Target, a DUF1652 domain-containing protein from Pseudomonas: MLSTLELRHLIESAFLPLSCECRIDPGGSLHAQIFEPVTGRVELLVTGIPASSLSGNLAITKLIGDIRHDLKATHERRGLQRIR

Starting design, a 94-residue minibinder: PSPEDMRALEALLGYAERLRAFYERERRERPLLRPDADRALFVANFSINAVKELMQLGPEQGDEIRSLIGELVDMNVAEFAHYMRTRRRVEANQ

Modelled complex:
Amino acid sequence: MLSTLELRHLIESAFLPLSCECRIDPGGSLHAQIFEPVTGRVELLVTGIPASSLSGNLAITKLIGDIRHDLKATHERRGLQRIR
Amino acid sequence: PSPEDMRALEALLGYAERLRAFYERERRERPLLRPDADRALFVANFSINAVKELMQLGPEQGDEIRSLIGELVDMNVAEFAHYMRTRRRVEANQ
């Protein structure tokens, strides 16, 4: 149903202004790198997600929510470290 | 879904449909922003389809339904804000 390009667009839309590079490896697993496009700083690395598990709109929406949660946790840790 | 969750899903569907209509107009009226409008349209259409799938879940899945409603709302709000920032930037350079 959704192509790799369409998945990339959804992931990138969910995490704007961050960017996403994603691919499906020969074993069928999704790998996504979410990064700040100006600096190249990697904000989150997502690996090992079977592409077969992303066969419906709800599964994809849930994945995006999980990634958003992880990104919020990472950002909060950096924010707390700056506020001493 | 419960009657309360169904009302929320219907509201989200209406919101996503209004966004789709907005981006369709933007695509026609602002050719320089067509790639950006097409990207936003894709998100709105994805959300419409996701809401329709949520409407098929049972009321016992209410926690999942409410969580995914939130994610779909957040996704569309972020895309709209990004689209509008891009539009302002493009029009300022004209």

The site was mostly helical and drew on two stretches of the target, Leu2 to Leu16 and Asn57 to Arg68. The starting binder met it with Arg39, Phe42, Phe46, Glu53 and Leu54 from helix 2, and Leu68, Glu71, Leu72, Met75 and His82 from helix 3. All structures and binding outcomes here were computed, not measured. Each variant added one mutation to the working design, meaning the best design up to that point.

## A50V

Applied to the starting design, A50V was predicted to be binding-neutral and was not kept. Ala50, in helix 2, grazed target Asn57, Leu58 and Thr61. The slightly larger valine rested against Asn57, with no evident benefit.

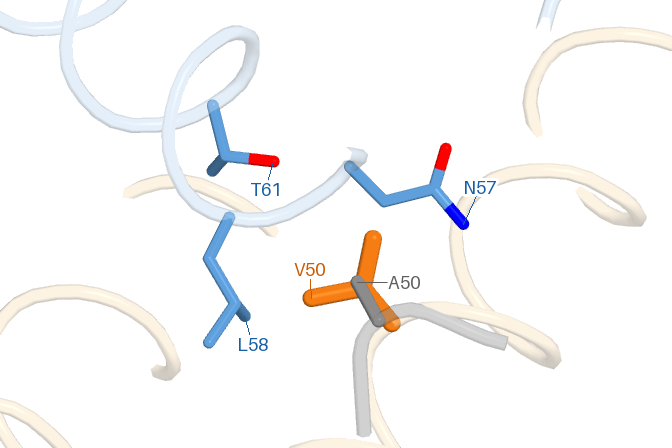
A50V, with the old side chain in gray, the new one in orange, and target Asn57, Leu58 and Thr61 in blue. Throughout, dashed lines are the polar contacts of just the one model drawn; some don't hold up in repeat predictions, and the text doesn't count them.

## R39M

Taken on its own, R39M appeared binding-neutral in the prediction. This helix 2 position traded a hydrogen bond to target Ser13 for packing against target His9. The exchange seemed an even one, and arginine stayed.

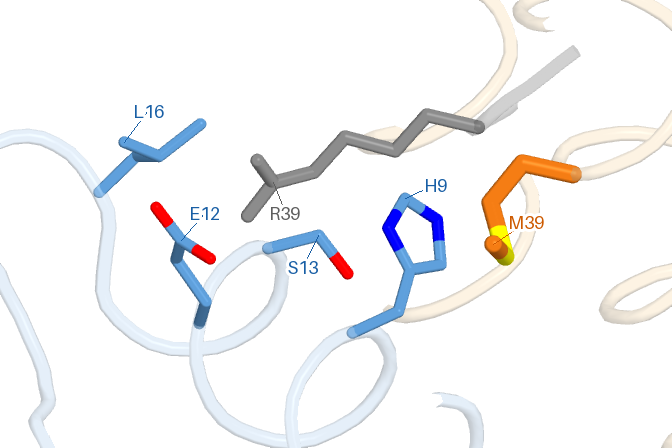
R39M beside target His9, Glu12, Ser13 and Leu16.

## M75L

Benchmarked against the working design, M75L ranked about equally for predicted binding and was set aside. Met75, in helix 3, lay against target Ile64, whereas the branched leucine met target Ser13 and Ala14. One set of packing contacts apparently stood in for the other.

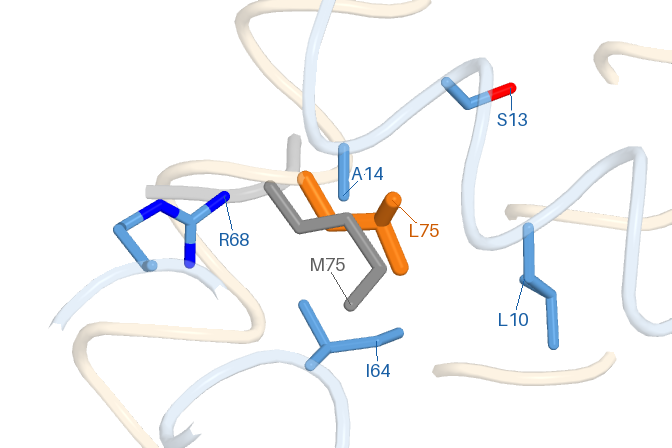
M75L among target Leu10, Ser13, Ala14, Ile64 and Arg68.

## D74I

For the D74I variant, the predicted strength of binding grew, and it became the working design. Asp74, in helix 3, had only brushed target Arg68, while isoleucine packed against it, as binder Glu71 now did too. Arginine has a hydrocarbon stem beneath its charged tip, and covering that stem may explain the gain. Several hydrogen bonds also shifted, with binder Arg39 losing its bond to target Ser13.

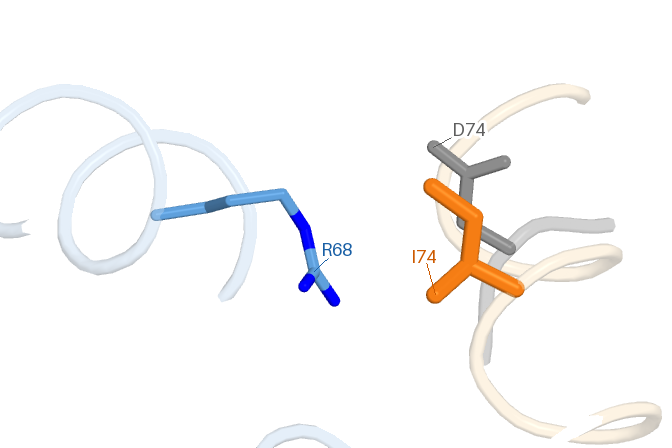
D74I next to target Arg68.

## H82L

Relative to the working design, H82L was expected to bind about the same, so histidine remained. Both side chains reached from helix 3 to Leu16 in a target loop, suggesting that this contact did not require the histidine ring.

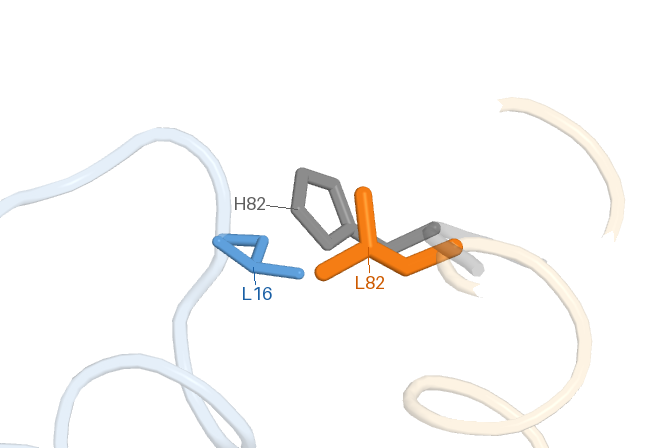
H82L next to target Leu16.

## R39Q

Applied to the working design, R39Q disfavored predicted binding and was dropped. Arginine had skimmed target His9, and glutamine only skimmed target Ser13, which explained little. The cost may have arisen elsewhere, since losses included the packing of binder Glu71 on target Arg68 and of binder Met75 on target Ala14.

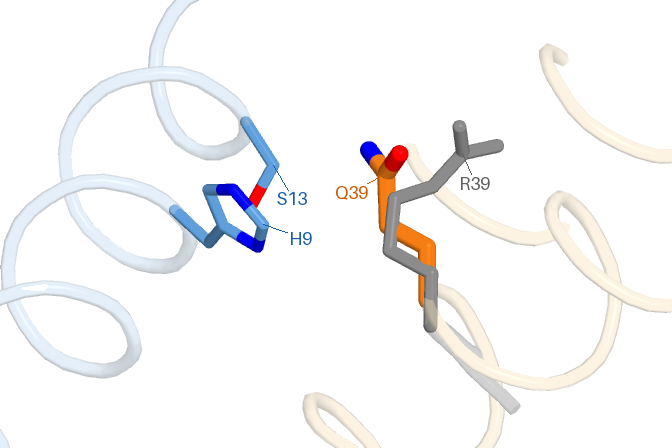
R39Q with target His9 and Ser13.

## E71Q

Taken alone, E71Q appeared to disfavor binding in the model and was not kept. Glu71, in helix 3, packed against target Gly65 and Arg68 and formed a salt bridge with the latter. Glutamine retained the Gly65 contact and hydrogen-bonded to Arg68, but a neutral amide probably could not replace the charge pairing.

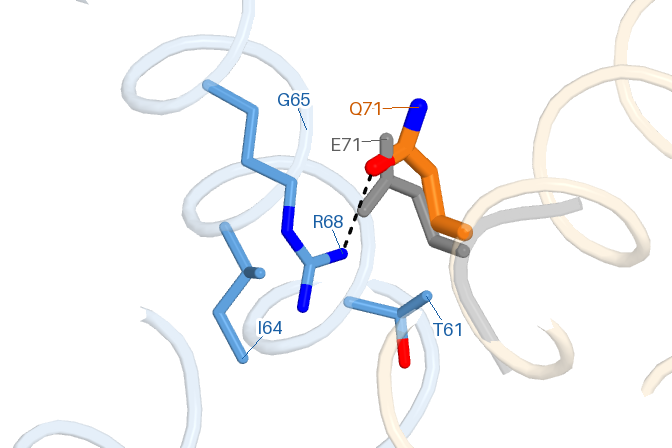
E71Q facing target Thr61, Ile64, Gly65 and Arg68.

## L68Q

Compared with the working design, L68Q ranked lower for computed binding, so leucine stayed. Binder Leu68, in helix 3, sat against target Thr61 and Lys62. Glutamine packed against target Leu58 and Thr61 and hydrogen-bonded to the Leu58 backbone and to Thr61. Those bonds may not have repaid the cost of stripping water from the amide and losing the Lys62 contact.

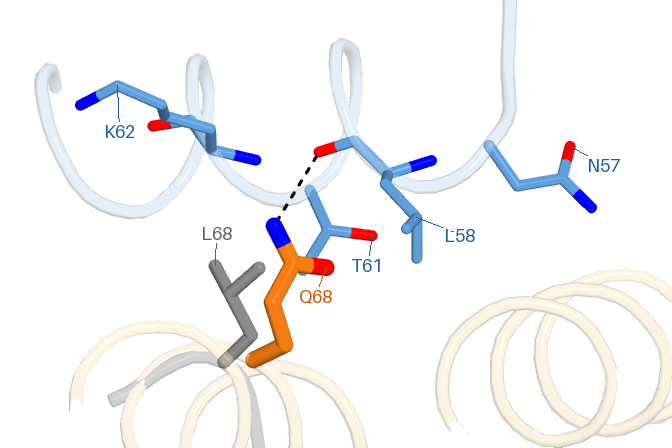
L68Q among target Asn57, Leu58, Thr61 and Lys62.

## I74Q

For the I74Q variant, the modelled strength of binding shrank, and isoleucine was retained. Glutamine still lay against target Arg68 and even added a hydrogen bond to it. With both aspartate and glutamine ranking below isoleucine, position 74 seemed to benefit more from nonpolar surface than from a polar partner for the arginine.

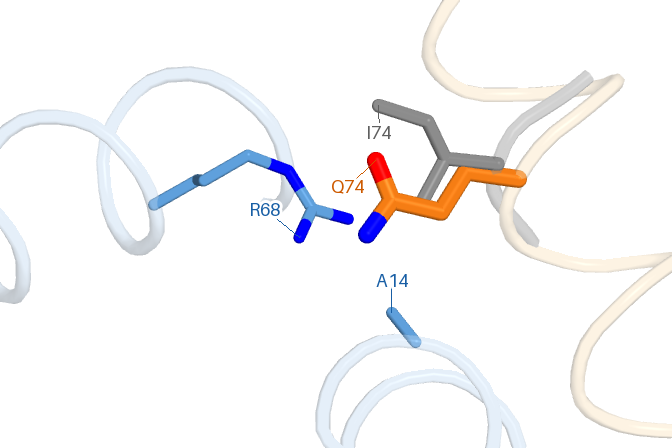
I74Q with target Ala14 and Arg68.

## E79M

Relative to the working design, E79M was predicted to bind far better and was carried forward alongside D74I. Glu79, in helix 3, had hydrogen-bonded to target Ser13, whereas methionine settled against target Leu16. Binder Arg39 now packed against Ser13 and hydrogen-bonded to it and to the target's Glu12 backbone, although backbone hydrogen bonds around target Asn57 and Leu58 were lost. Replacing a charge with a flexible hydrophobic chain beside a leucine was a plausible source of the gain.

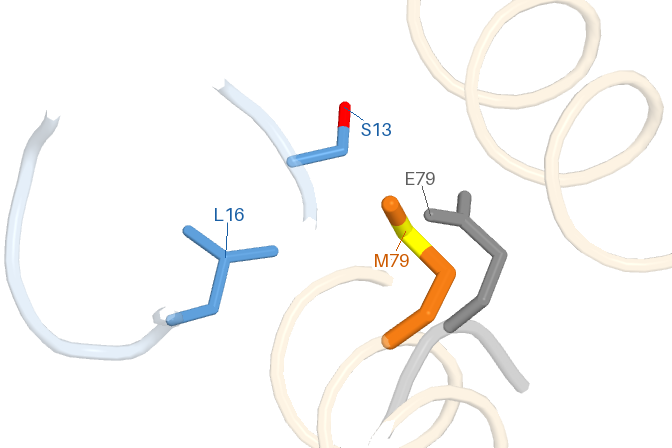
E79M beside target Ser13 and Leu16.

## E71F

Applied to the working design, E71F strongly disfavored predicted binding and was discarded. Glutamate had supplied packing against target Gly65 and the salt bridge to target Arg68. The variant could not be placed reliably on the target, so its contacts were unknown. Loss of the charge would fit both this result and E71Q, and the ring's bulk may have added to the cost.

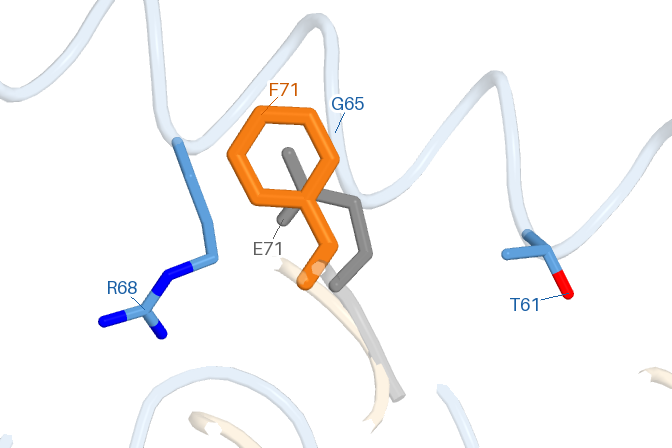
E71F with target Thr61, Gly65 and Arg68.

## F42Y

On its own, F42Y appeared to weaken modelled binding and was not adopted. Phe42, in helix 2, contacted target Leu2, Glu6, His9 and Leu10. Tyrosine held Glu6 and His9 but lost both leucines, perhaps because its hydroxyl was poorly suited to the nonpolar part of this patch.

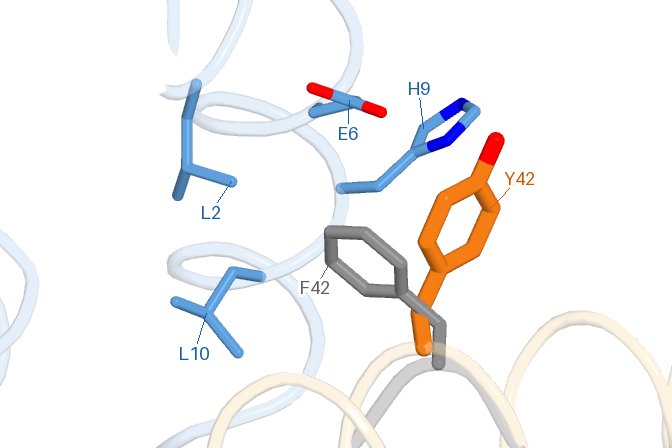
F42Y among target Leu2, Glu6, His9 and Leu10.

## L72F

Benchmarked against the working design, L72F ranked far lower for predicted binding and was dropped. Either side chain at this helix 3 position met target Thr61. With phenylalanine, however, binder Leu68 lost target Leu58 and binder Met75 lost target Ile64, suggesting that the larger ring pushed its neighbours out of place.

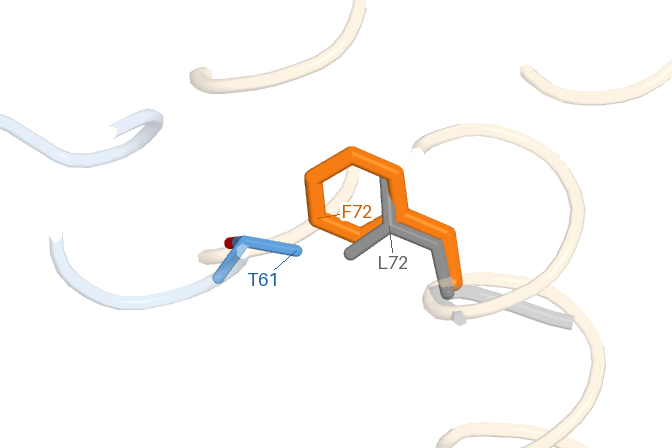
L72F next to target Thr61.

## A50E

For the A50E variant, the computed strength of binding fell sharply, so alanine stayed. Where alanine had made only glancing contact, glutamate pressed against target Asn57 and Leu58 and hydrogen-bonded to target Thr61 and the Leu58 backbone. Binder Glu53 lost its packing on Asn57 and Leu58, and binder Met75 lost target Ile64. Since valine had been tolerated, the likely problem was a longer, charged side chain in a confined space.

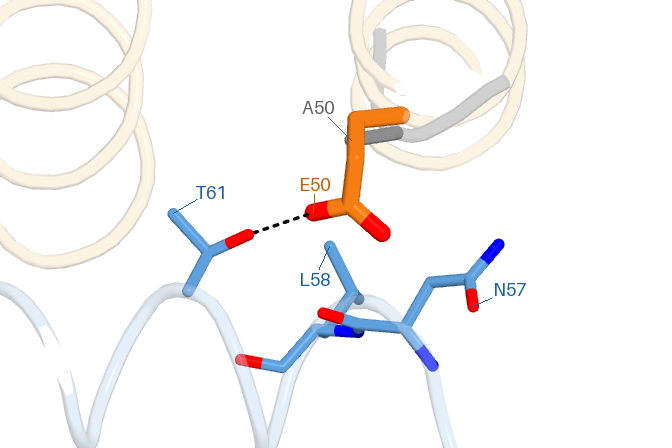
A50E facing target Asn57, Leu58 and Thr61.

## F42L

Relative to the working design, F42L was expected to bind better, and it joined D74I and E79M. Leucine kept target Glu6, His9 and Leu10 while giving up Leu2. Binder Arg39 moved from target Glu12 and Ser13 to His9, and binder Glu71 gained a backbone hydrogen bond to target Arg68. A compact aliphatic side chain may have fitted better than either aromatic ring, though the contacts did not settle the reason.

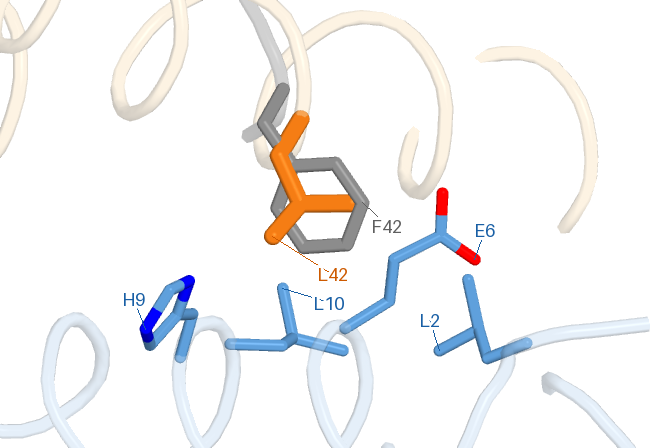
F42L among target Leu2, Glu6, His9 and Leu10.

## N49S

Applied to the working design, N49S was neutral for predicted binding and was not kept. Asparagine and serine at this helix 2 position both made only faint contact with target Asn57, so there was probably little to gain or lose.

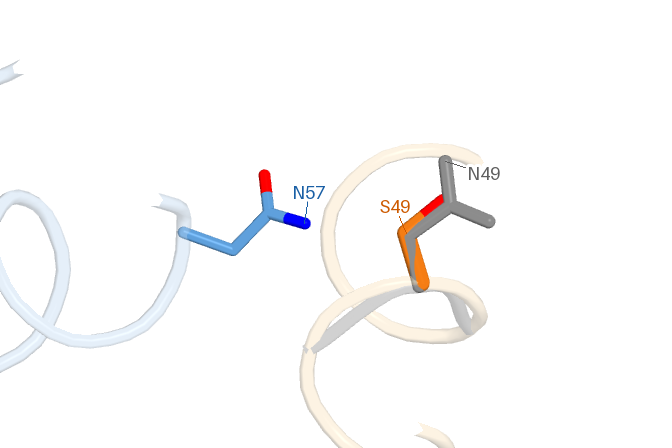
N49S near target Asn57.

## R39S

Taken on its own, R39S appeared binding-neutral in the model, and arginine remained. Arg39 had leaned on target His9, while serine made no lasting contact with the target. Together with R39M, this suggested that the arginine was dispensable and that its loss alone did not explain R39Q.

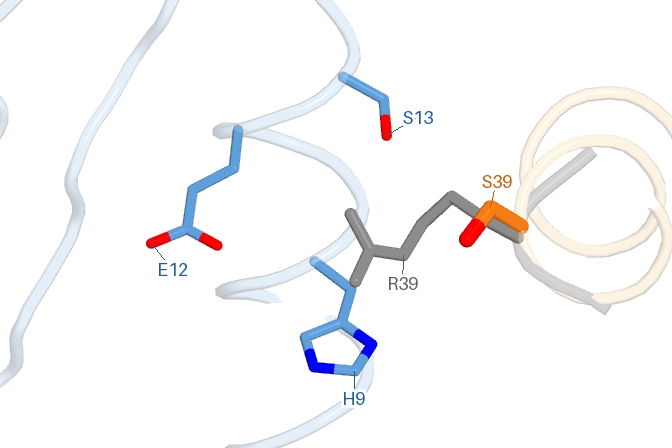
R39S with target His9, Glu12 and Ser13.

## A78L

Set against the working design, A78L ranked lower for predicted binding and was dropped. Ala78, in helix 3, packed against target Leu16, whereas leucine only grazed target Ala14, Leu16 and Arg68. Binder Met75 gained target Leu10, but binder Glu71 lost its backbone hydrogen bond to target Arg68. The extra bulk may have altered how the helix sat.

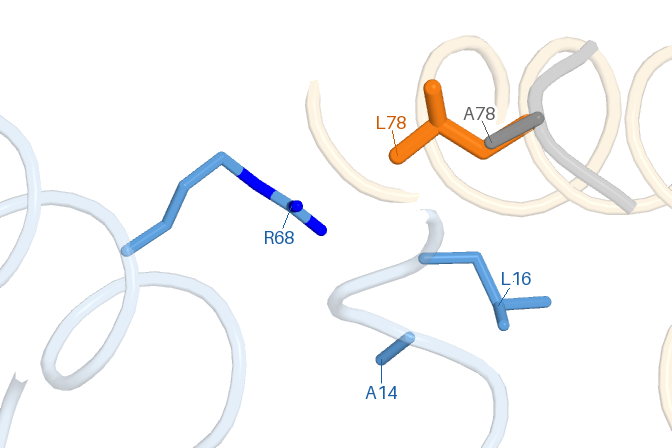
A78L beside target Ala14, Leu16 and Arg68.

## The final design and what the target wants

The best design overall carried F42L, D74I and E79M. It ranked far above the start for predicted binding, and its interface was modelled with confidence.

Final sequence: PSPEDMRALEALLGYAERLRAFYERERRERPLLRPDADRALLVANFSINAVKELMQLGPEQGDEIRSLIGELVIMNVAMFAHYMRTRRRVEANQ

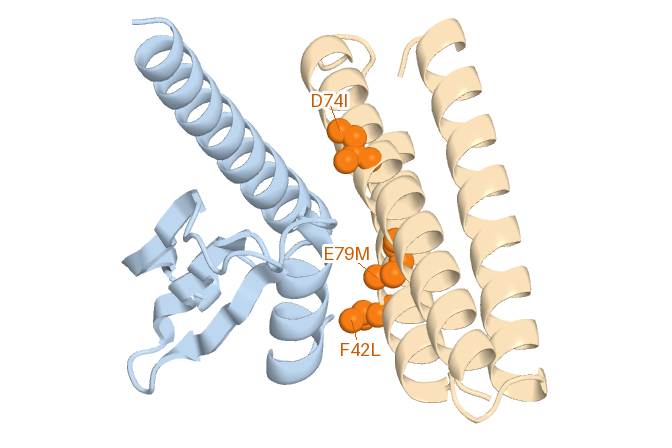
The final complex, with the target in pale blue, the binder in pale orange, and the side chains changed by F42L, D74I and E79M as orange spheres.

The predictions favored a largely hydrophobic two-helix face with a well-placed charge. On binder helix 3, that meant glutamate at 71 to pair with target Arg68, isoleucine at 74 to lie along the same arginine, and methionine at 79 with a small alanine at 78 against target Leu16. Leucines at 68 and 72 suited the surface around target Thr61. On helix 2, leucine at 42 was preferred against target Glu6, His9 and Leu10. Binder Phe46 spanned both target stretches, and Glu53 and Leu54 covered the area around target Asn57 and Leu58, though none of these three was varied.

Binder positions 39, 49, 75 and 82 tolerated substitutions without predicted gain, apart from a penalty for glutamine at 39, and position 50 accepted alanine or valine. The predictions disfavored removing the charge at 71, adding bulk at 72 or 78, tyrosine at 42, and the polar or charged side chains tried at 50, 68, 74 and 79, even where these formed hydrogen bonds to the target.